# Lecture Notes: Reworking a Helical Minibinder, Edit by Edit

The target is a trafficking protein particle complex subunit from a eukaryote.

Target sequence: MPINAYFVIVAKDCPIYELEISTSKRTDQSQLKQFVLHASLDVVEELQWTTNNLYLKSIDKFNEFNIYGFVTAGNVRFLLLFENDKKNDDTIKNFFSDVFELYIKIQMNPFYELYSPITSQDFDNRVKQLANKYIT

Starting binder sequence: RPRRTLRDHLSEVLEGLERGVPPDEIVRRAADFFRRHDSSPRLAVYFFNFLTAFFRARGSEDGLAALDRLFPFV

Predicted structure:
Amino acid sequence: MPINAYFVIVAKDCPIYELEISTSKRTDQSQLKQFVLHASLDVVEELQWTTNNLYLKSIDKFNEFNIYGFVTAGNVRFLLLFENDKKNDDTIKNFFSDVFELYIKIQMNPFYELYSPITSQDFDNRVKQLANKYIT
Amino acid sequence: RPRRTLRDHLSEVLEGLERGVPPDEIVRRAADFFRRHDSSPRLAVYFFNFLTAFFRARGSEDGLAALDRLFPFV
């Protein structure tokens, strides 16, 4: 089965981490997914005030895209887009929760500037492992 | 609502691209939309990048030229 997903972490309206999870990378499709994900931030802003849960569940559906959201207390936003796929809600929640734990460890590093791009190779490798575990 | 309008616009553009609507018309509709709506400049850039990649993948010189001429930040 082809896997077409895109994950982003956004702080201060800027992406600080991006991961495309695709068996085939087409530049126009990658750009479309980026547009849809960033357009979904407006939906996140409305929804985050309607619940006390960090996990927002499905925040938008557009054509064959299913978008899920998660917002930290510090307003760092995690977005996950799937194309032509429906994942179990618990699976997506667990993915977000596990990535959030990795992100907390990044924040605990006194040399990490808060809200800056995440450039750690270890973080990237661990997120890829989580994506393989939950998404692929 | 601004989000509903953006979604409707994106759907119309994607449908037009699939049906082969002329590139000039596609780009004009997109440029008019972003000019008239108070959307983030970042969103316009992402959409410009998508159309650029779309037209390049298909060898559409007319589409690329229309983007250079008509899109609001170019």

Every structure and every binding effect described here was computed; nothing was measured in a laboratory.

## Design 1: tyrosine in place of Arg42, arginine in place of Ala57

Tyrosine in place of Arg42 together with arginine in place of Ala57 was predicted to weaken binding, so the starting binder remained the working design. Both positions lie on the binder's helix 3. The side chain of Arg42 had hydrogen-bonded to the backbone of the target's Asp13, while Ala57 had no lasting contact. The model placed neither new side chain reliably. Tyrosine lacks arginine's charge and may have given up that hydrogen bond, but the two edits were not separated.

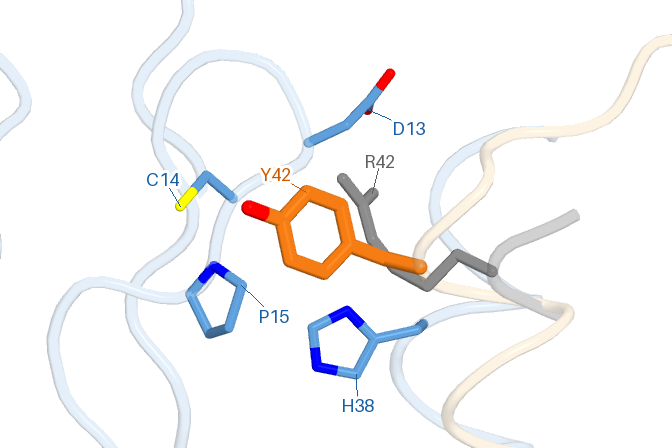
Close-up of tyrosine in place of Arg42 (old side chain gray, new one orange, target residues blue), with the target's Asp13, Cys14, Pro15 and His38. In every panel, a dashed line is a polar contact in that particular model; the text follows the consensus of the predictions, so the two can differ.

## Design 2: isoleucine in place of Leu43, phenylalanine in place of Tyr46

Relative to the working design, isoleucine in place of Leu43 plus phenylalanine in place of Tyr46 made the binder a far poorer predicted binder of the target. The working design was kept. On helix 3, Leu43 had packed against the target's Phe35, His38 and Ala39. Tyr46 had covered Gln34, Phe35 and His38, with a hydrogen bond to His38. Phenylalanine has no hydroxyl and cannot make that bond, which may have contributed. No dependable pose emerged for either replacement, so the shares of the loss are unknown.

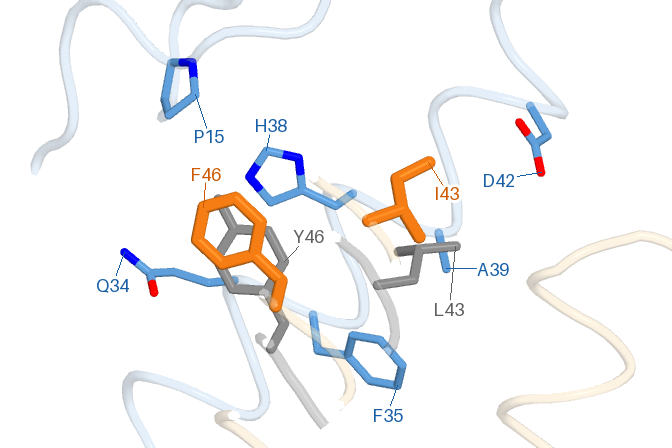
Close-up of isoleucine in place of Leu43 and phenylalanine in place of Tyr46, with the target's Pro15, Gln34, Phe35, His38, Ala39 and Asp42.

## Design 3: leucine in place of Tyr46, valine in place of Phe54

Carrying leucine in place of Tyr46 and valine in place of Phe54, the binder was improved in predicted binding relative to the working design, and it became the new working design. Leu46 kept the packing on the target's Gln34, Phe35 and His38 but gave up the hydrogen bond to His38. Position 54, also on helix 3, only grazed Asp28 before and after. Elsewhere, the binder's Ser11 lost its packing on Phe62, and Arg58 lost its salt bridge with Asp28 along with an unfavorable approach to Arg26. Leucine's nonpolar side chain probably suits the ring of Phe35, though the pair was tested only together.

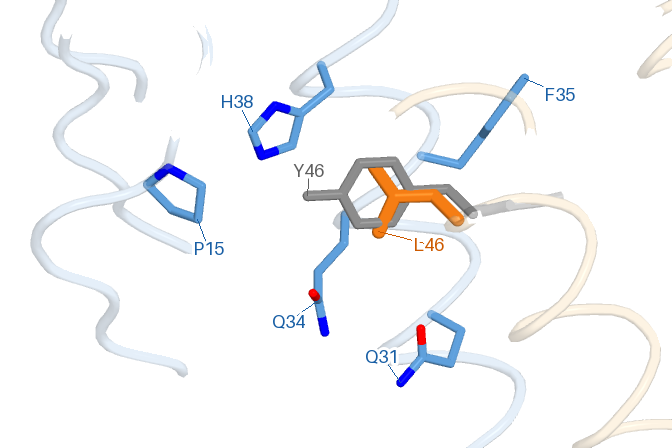
Close-up of leucine in place of Tyr46, with the target's Pro15, Gln31, Gln34, Phe35 and His38.

## Design 4: methionine in place of Leu14, arginine in place of Ala57

The next design carried methionine in place of Leu14 and arginine in place of Ala57. The predicted verdict was a severely impaired binder, and the working design stood. Leu14, on helix 1, had packed on the target's Phe62; Ala57 had touched nothing steadily. Neither new side chain could be placed with confidence. Methionine is also nonpolar but longer and more flexible, so it may have filled the space beside Phe62 less well.

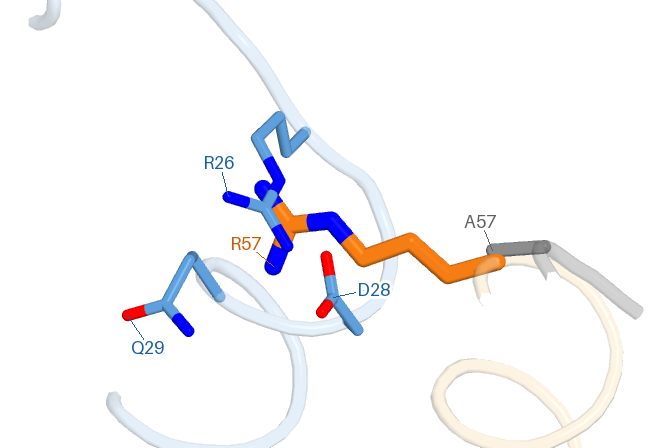
Close-up of arginine in place of Ala57, laid onto the earlier design's pose, with the target's Arg26, Asp28 and Gln29.

## Design 5: methionine in place of Arg42, histidine in place of Phe50

Methionine in place of Arg42 with histidine in place of Phe50 was predicted to weaken binding greatly, and the working design was unchanged. In that design Arg42 packed on the target's Pro15 and His38, while Phe50 lay over Asp28, Gln31 and Leu32. The poses of both new residues were uncertain. Histidine is smaller and more polar than phenylalanine, which may have cost packing against Leu32.

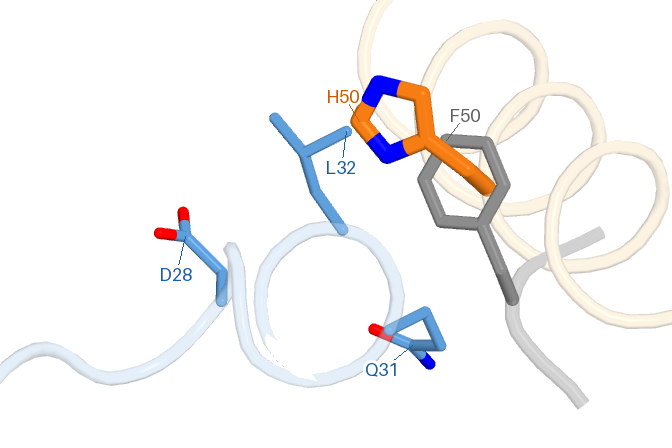
Close-up of histidine in place of Phe50, with the target's Asp28, Gln31 and Leu32.

## Design 6: leucine in place of Phe47, glutamine in place of Asn49

Relative to the working design, leucine in place of Phe47 plus glutamine in place of Asn49 made a much poorer predicted binder of the target; neither edit was kept. Phe47 had packed on the target's Phe35, and Asn49 on Gln31, both from helix 3. The model did not settle on a position for either substitute. Leucine has no aromatic ring to set against Phe35, a possible part of the loss, but the longer glutamine may have mattered too.

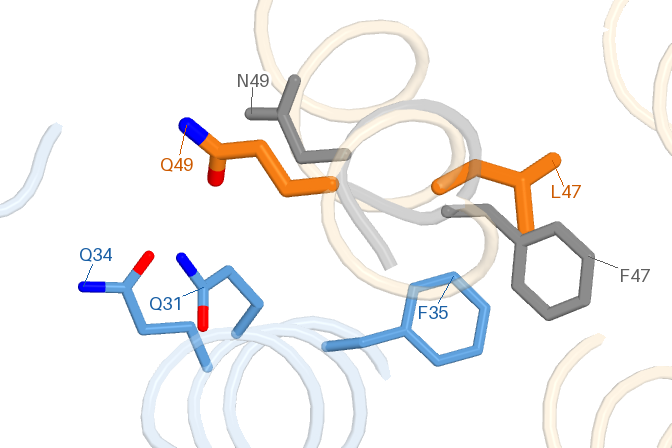
Close-up of leucine in place of Phe47 and glutamine in place of Asn49, with the target's Gln31, Gln34 and Phe35.

## Design 7: leucine in place of Arg7, arginine in place of Ser11

Carrying leucine in place of Arg7 and arginine in place of Ser11, the binder was improved in predicted binding and took over as the working design. Both residues sit on helix 1. Arg7 had formed a salt bridge with the target's Asp60, a side-chain hydrogen bond to the backbone of Lys61, and packing on Phe62; Leu7 kept only the packing. Ser11 had just brushed Phe62, whereas Arg11 packed on it. Arginine's greater length probably helped it cover that ring, though the gain belongs to the pair.

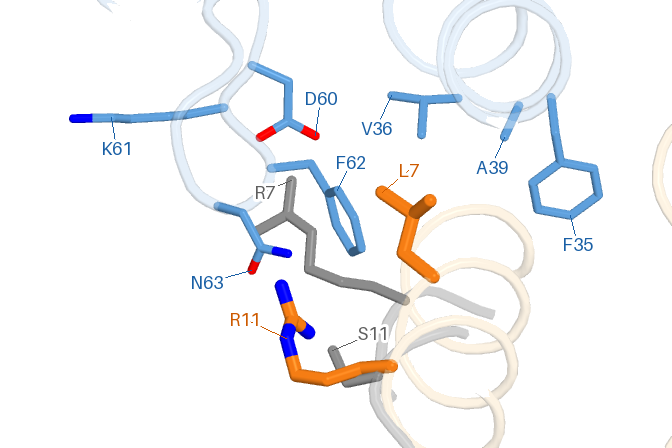
Close-up of leucine in place of Arg7 and arginine in place of Ser11, with the target's Phe35, Val36, Ala39, Asp60, Lys61, Phe62 and Asn63.

## Design 8: leucine in place of Gly16, arginine in place of Ala57

This design carried leucine in place of Gly16 on helix 1 and arginine in place of Ala57 on helix 3. The predicted verdict was an improved binder, which became the working design. Position 16 had no steady target contact with either residue. Arg57 packed on the target's Arg26, but that brought two positive charges close together. The contacts therefore do not clearly explain the gain. Leucine generally favors a helix more than glycine does, so steadier folding is one possibility.

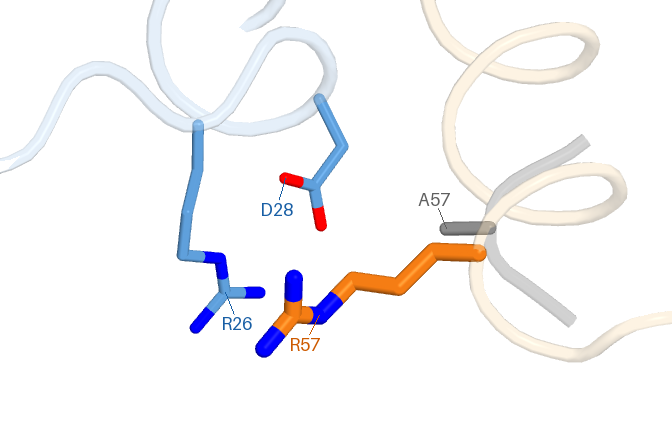
Close-up of arginine in place of Ala57, with the target's Arg26 and Asp28.

## Design 9: tyrosine in place of Phe50, alanine in place of Pro72

Tyrosine in place of Phe50 with alanine in place of Pro72 was predicted to weaken binding, so the working design was retained. Tyr50 still packed on the target's Asp28, Gln31 and Leu32, and position 72, in a loop, touched nothing steadily before or after. Away from the edits, the binder's Arg11 lost a hydrogen bond to the target's Asn63. The added hydroxyl may be less welcome near Leu32, but this remains a guess.

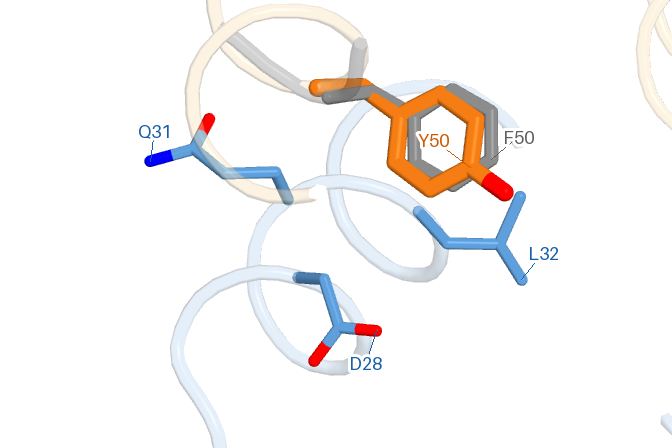
Close-up of tyrosine in place of Phe50, with the target's Asp28, Gln31 and Leu32.

## Design 10: tyrosine in place of Arg42, proline in place of Glu61

Relative to the working design, tyrosine in place of Arg42 plus proline in place of Glu61 made a roughly equivalent predicted binder of the target, and the edits were not carried forward. Tyr42 packed on the target's Pro15 and His38, just as Arg42 had. Position 61, on helix 4, had no steady target contact either way. Tyrosine's large side chain could apparently replace the packing without arginine's charge.

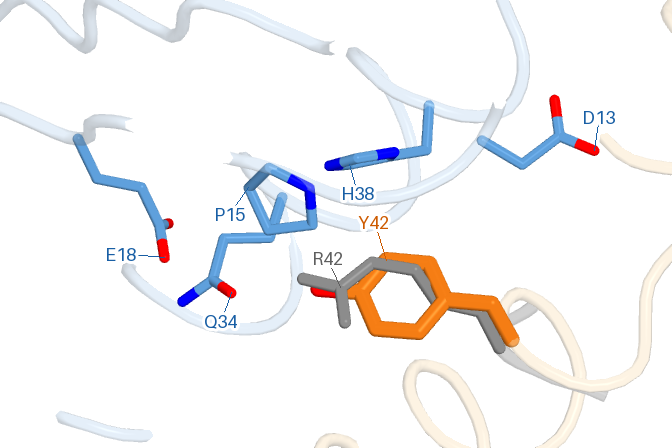
Close-up of tyrosine in place of Arg42, with the target's Asp13, Pro15, Glu18, Gln34 and His38.

## Design 11: lysine in place of Arg3, phenylalanine in place of Leu46

Carrying lysine in place of Arg3 and phenylalanine in place of Leu46, the binder was badly impaired in predicted binding, and the working design stayed. Arg3, on helix 1, had packed on the target's Val43 and formed a salt bridge with Asp60. Leu46 had packed on Gln34, Phe35 and His38. Neither replacement received a trustworthy pose. Lysine keeps the positive charge, so the bulkier phenylalanine is perhaps the likelier culprit.

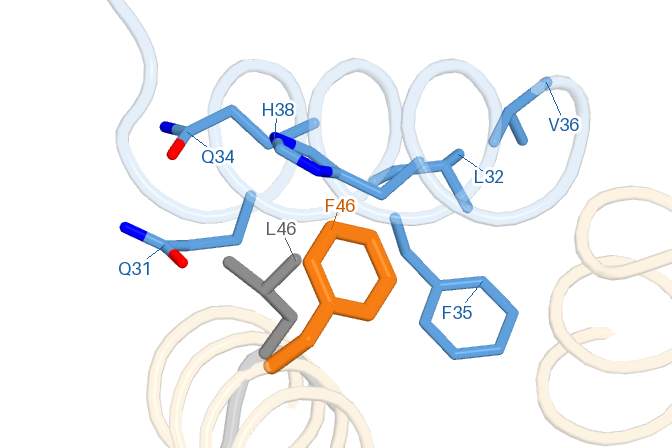
Close-up of phenylalanine in place of Leu46, laid onto the earlier design's pose, with the target's Gln31, Leu32, Gln34, Phe35, Val36 and His38.

## Design 12: glutamine in place of Arg3, glycine in place of Arg42

Here the edits were glutamine in place of Arg3 and glycine in place of Arg42. The predicted verdict was a binder about equal to the working design, which was kept. Gln3 packed on the target's Ala39 and Val43 and exchanged the salt bridge with Asp60 for a hydrogen bond. Gly42, with no side chain to offer, lost the contacts with Pro15 and His38. Meanwhile the binder's Leu6 gained packing on Ala39 and Leu7 on Val36, which may have offset that loss.

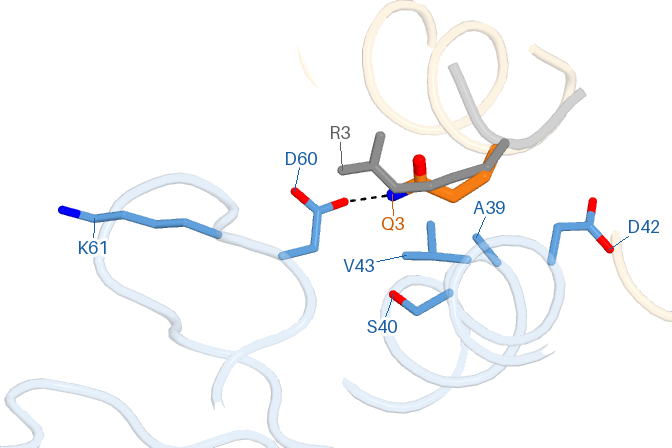
Close-up of glutamine in place of Arg3, with the target's Ala39, Ser40, Asp42, Val43, Asp60 and Lys61.

## Design 13: tyrosine in place of Pro2, threonine in place of Asn49

Tyrosine in place of Pro2 with threonine in place of Asn49 was predicted to weaken binding, leaving the working design in place. Pro2, on helix 1, had made only marginal contact with the target's Asp42, and Tyr2 made none that lasted. Thr49 still packed on Gln31, as Asn49 had. These small differences do not account for the result.

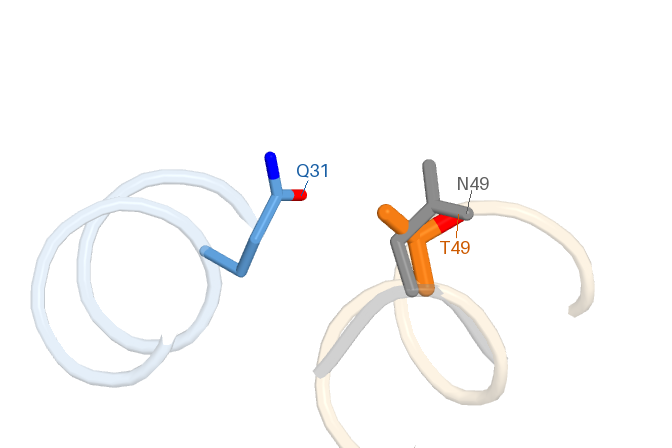
Close-up of threonine in place of Asn49, with the target's Gln31.

## Design 14: lysine in place of Leu7, lysine in place of Leu43

Relative to the working design, lysine in place of both Leu7 and Leu43 made a far poorer predicted binder of the target, and neither lysine was retained. Leu7 had packed on the target's Phe62, and Leu43 on Phe35, His38 and Ala39. The model was unsure where either lysine went. Placing positive charge where nonpolar side chains had met Phe35 and Ala39 was probably costly.

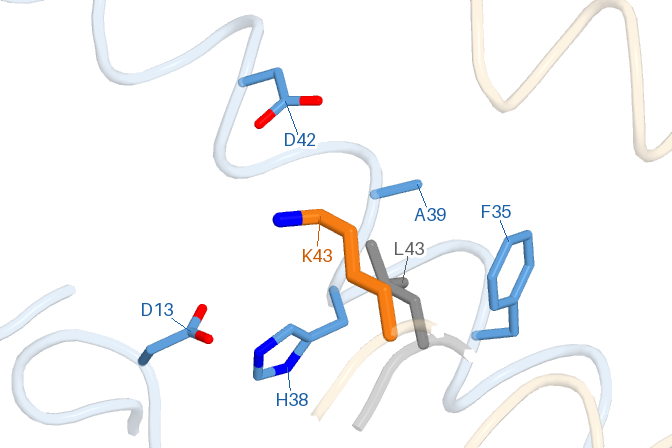
Close-up of lysine in place of Leu43, with the target's Asp13, Phe35, His38, Ala39 and Asp42.

## Design 15: phenylalanine in place of Arg11, leucine in place of Arg42

Carrying phenylalanine in place of Arg11 and leucine in place of Arg42, the binder was heavily impaired in predicted binding; the working design held. Arg11 had packed on the target's Phe62 and hydrogen-bonded to Asn63, and Arg42 had packed on Pro15 and His38. No reliable placement was available for the new pair. Phenylalanine's side chain cannot hydrogen-bond to Asn63, a plausible part of the loss.

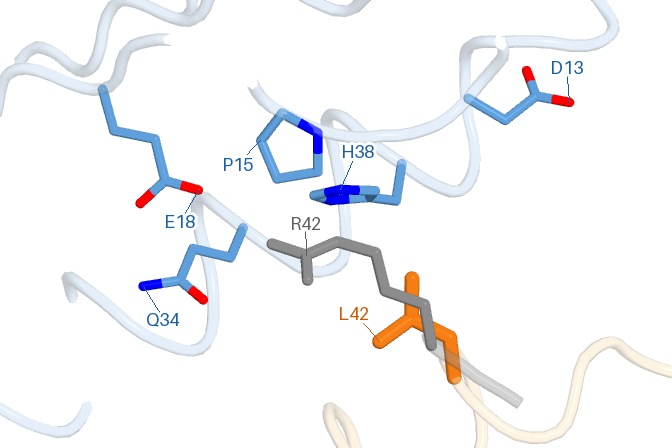
Close-up of leucine in place of Arg42, with the target's Asp13, Pro15, Glu18, Gln34 and His38.

## Design 16: leucine in place of Arg1, glutamine in place of Leu7

This design had leucine in place of Arg1 and glutamine in place of Leu7. The predicted verdict was an approximately equivalent binder, so the working design did not change. Position 1, in a loop, moved from a slight touch on the target's Glu46 to one on Asp42. Gln7 kept the packing on Phe62 and added hydrogen bonds to Asp60 and, through its side chain, to the backbone of Lys61. Those polar gains may have been balanced by the cost of burying a more polar side chain.

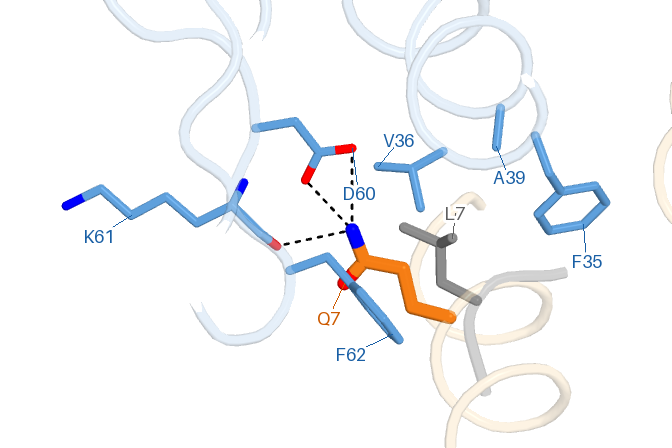
Close-up of glutamine in place of Leu7, with the target's Phe35, Val36, Ala39, Asp60, Lys61 and Phe62.

## Design 17: phenylalanine in place of Leu46, methionine in place of Phe50

Phenylalanine in place of Leu46 with methionine in place of Phe50 was predicted to weaken binding greatly, and the working design was kept. Leu46 had packed on the target's Gln34, Phe35 and His38, and Phe50 on Asp28, Gln31 and Leu32. The modelled positions of both newcomers were unreliable. Methionine gives up the aromatic ring at position 50, while phenylalanine adds bulk at 46; either could have hurt.

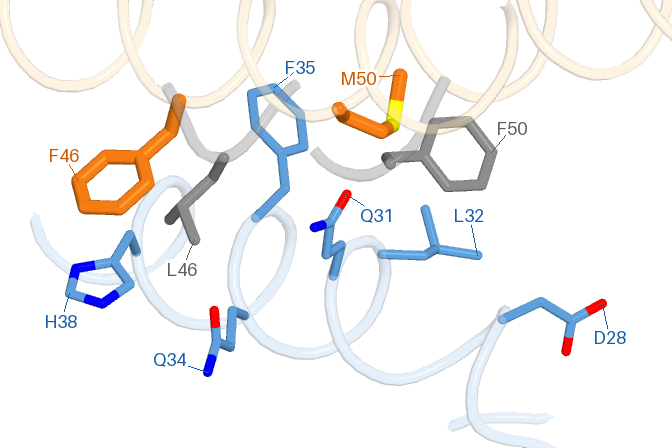
Close-up of phenylalanine in place of Leu46 and methionine in place of Phe50, with the target's Asp28, Gln31, Leu32, Gln34, Phe35 and His38.

## Design 18: methionine in place of Leu7, tyrosine in place of Ala53

Relative to the working design, methionine in place of Leu7 plus tyrosine in place of Ala53 made a far poorer predicted binder of the target, and the edits were dropped. Leu7 had packed on the target's Phe62. Ala53, on helix 3, had packed on Thr27 and Asp28. Neither new side chain was placed convincingly. Tyrosine is far larger than alanine and may simply not have fitted against the target there.

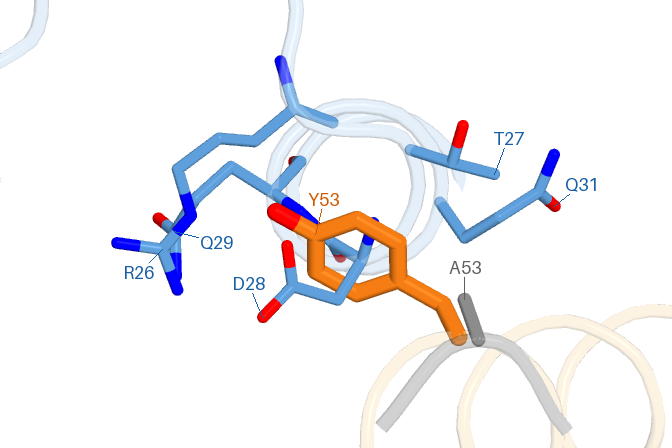
Close-up of tyrosine in place of Ala53, laid onto the earlier design's pose, with the target's Arg26, Thr27, Asp28, Gln29 and Gln31.

## The best design

The overall best was the working design left by Design 8. It carried Leu7, Arg11, Leu16, Leu46, Val54 and Arg57, and was predicted to bind far better than the starting binder, with a confidently modelled interface.

Final binder sequence: RPRRTLLDHLREVLELLERGVPPDEIVRRAADFFRRHDSSPRLAVLFFNFLTAVFRRRGSEDGLAALDRLFPFV

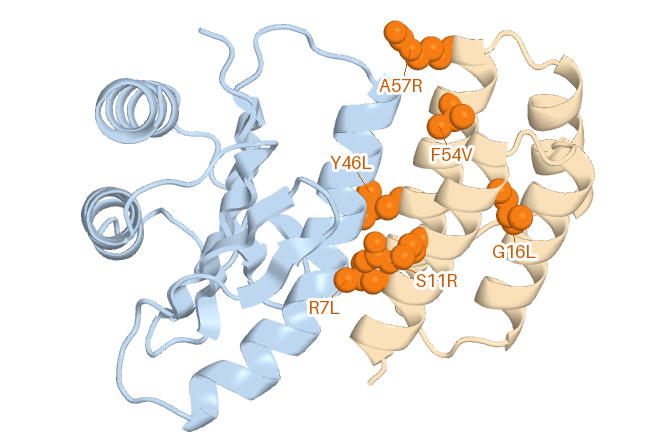
The whole final complex, target pale blue and binder pale orange, with the side chains that differ from the start as orange spheres.

## What this target wants from a binder

The predictions favor a nonpolar face on helix 3 set against the target's Phe35 and its neighbors. Leucine is the preferred choice at 43 and 46: isoleucine and lysine at 43, and phenylalanine at 46, appeared only in pairs that fared far worse. Phenylalanine is favored at 47 and 50. Even tyrosine at 50, which kept the same contacts, came with a loss. Alanine at 53 suits its close contact with Thr27 and Asp28, and a bulky residue there is best avoided. Asn49 is also worth keeping, though its replacements were never tested alone.

On helix 1, the target's Phe62 wants cover from Leu7, Arg11 and Leu14. Position 7 tolerates glutamine, whereas lysine and methionine there came with large losses in mixed pairs. Arginine at 11 can both pack on Phe62 and hydrogen-bond to Asn63. Position 3 favors a side chain that can reach Asp60, and glutamine served about as well as arginine.

Position 42 is more forgiving, since tyrosine and glycine each appeared in a pair that matched the working design. Arginine at 57 depends on its partners or background: it came with losses twice and a gain once. Because every edit was tested in a pair, these preferences are best read as leads for single-edit tests.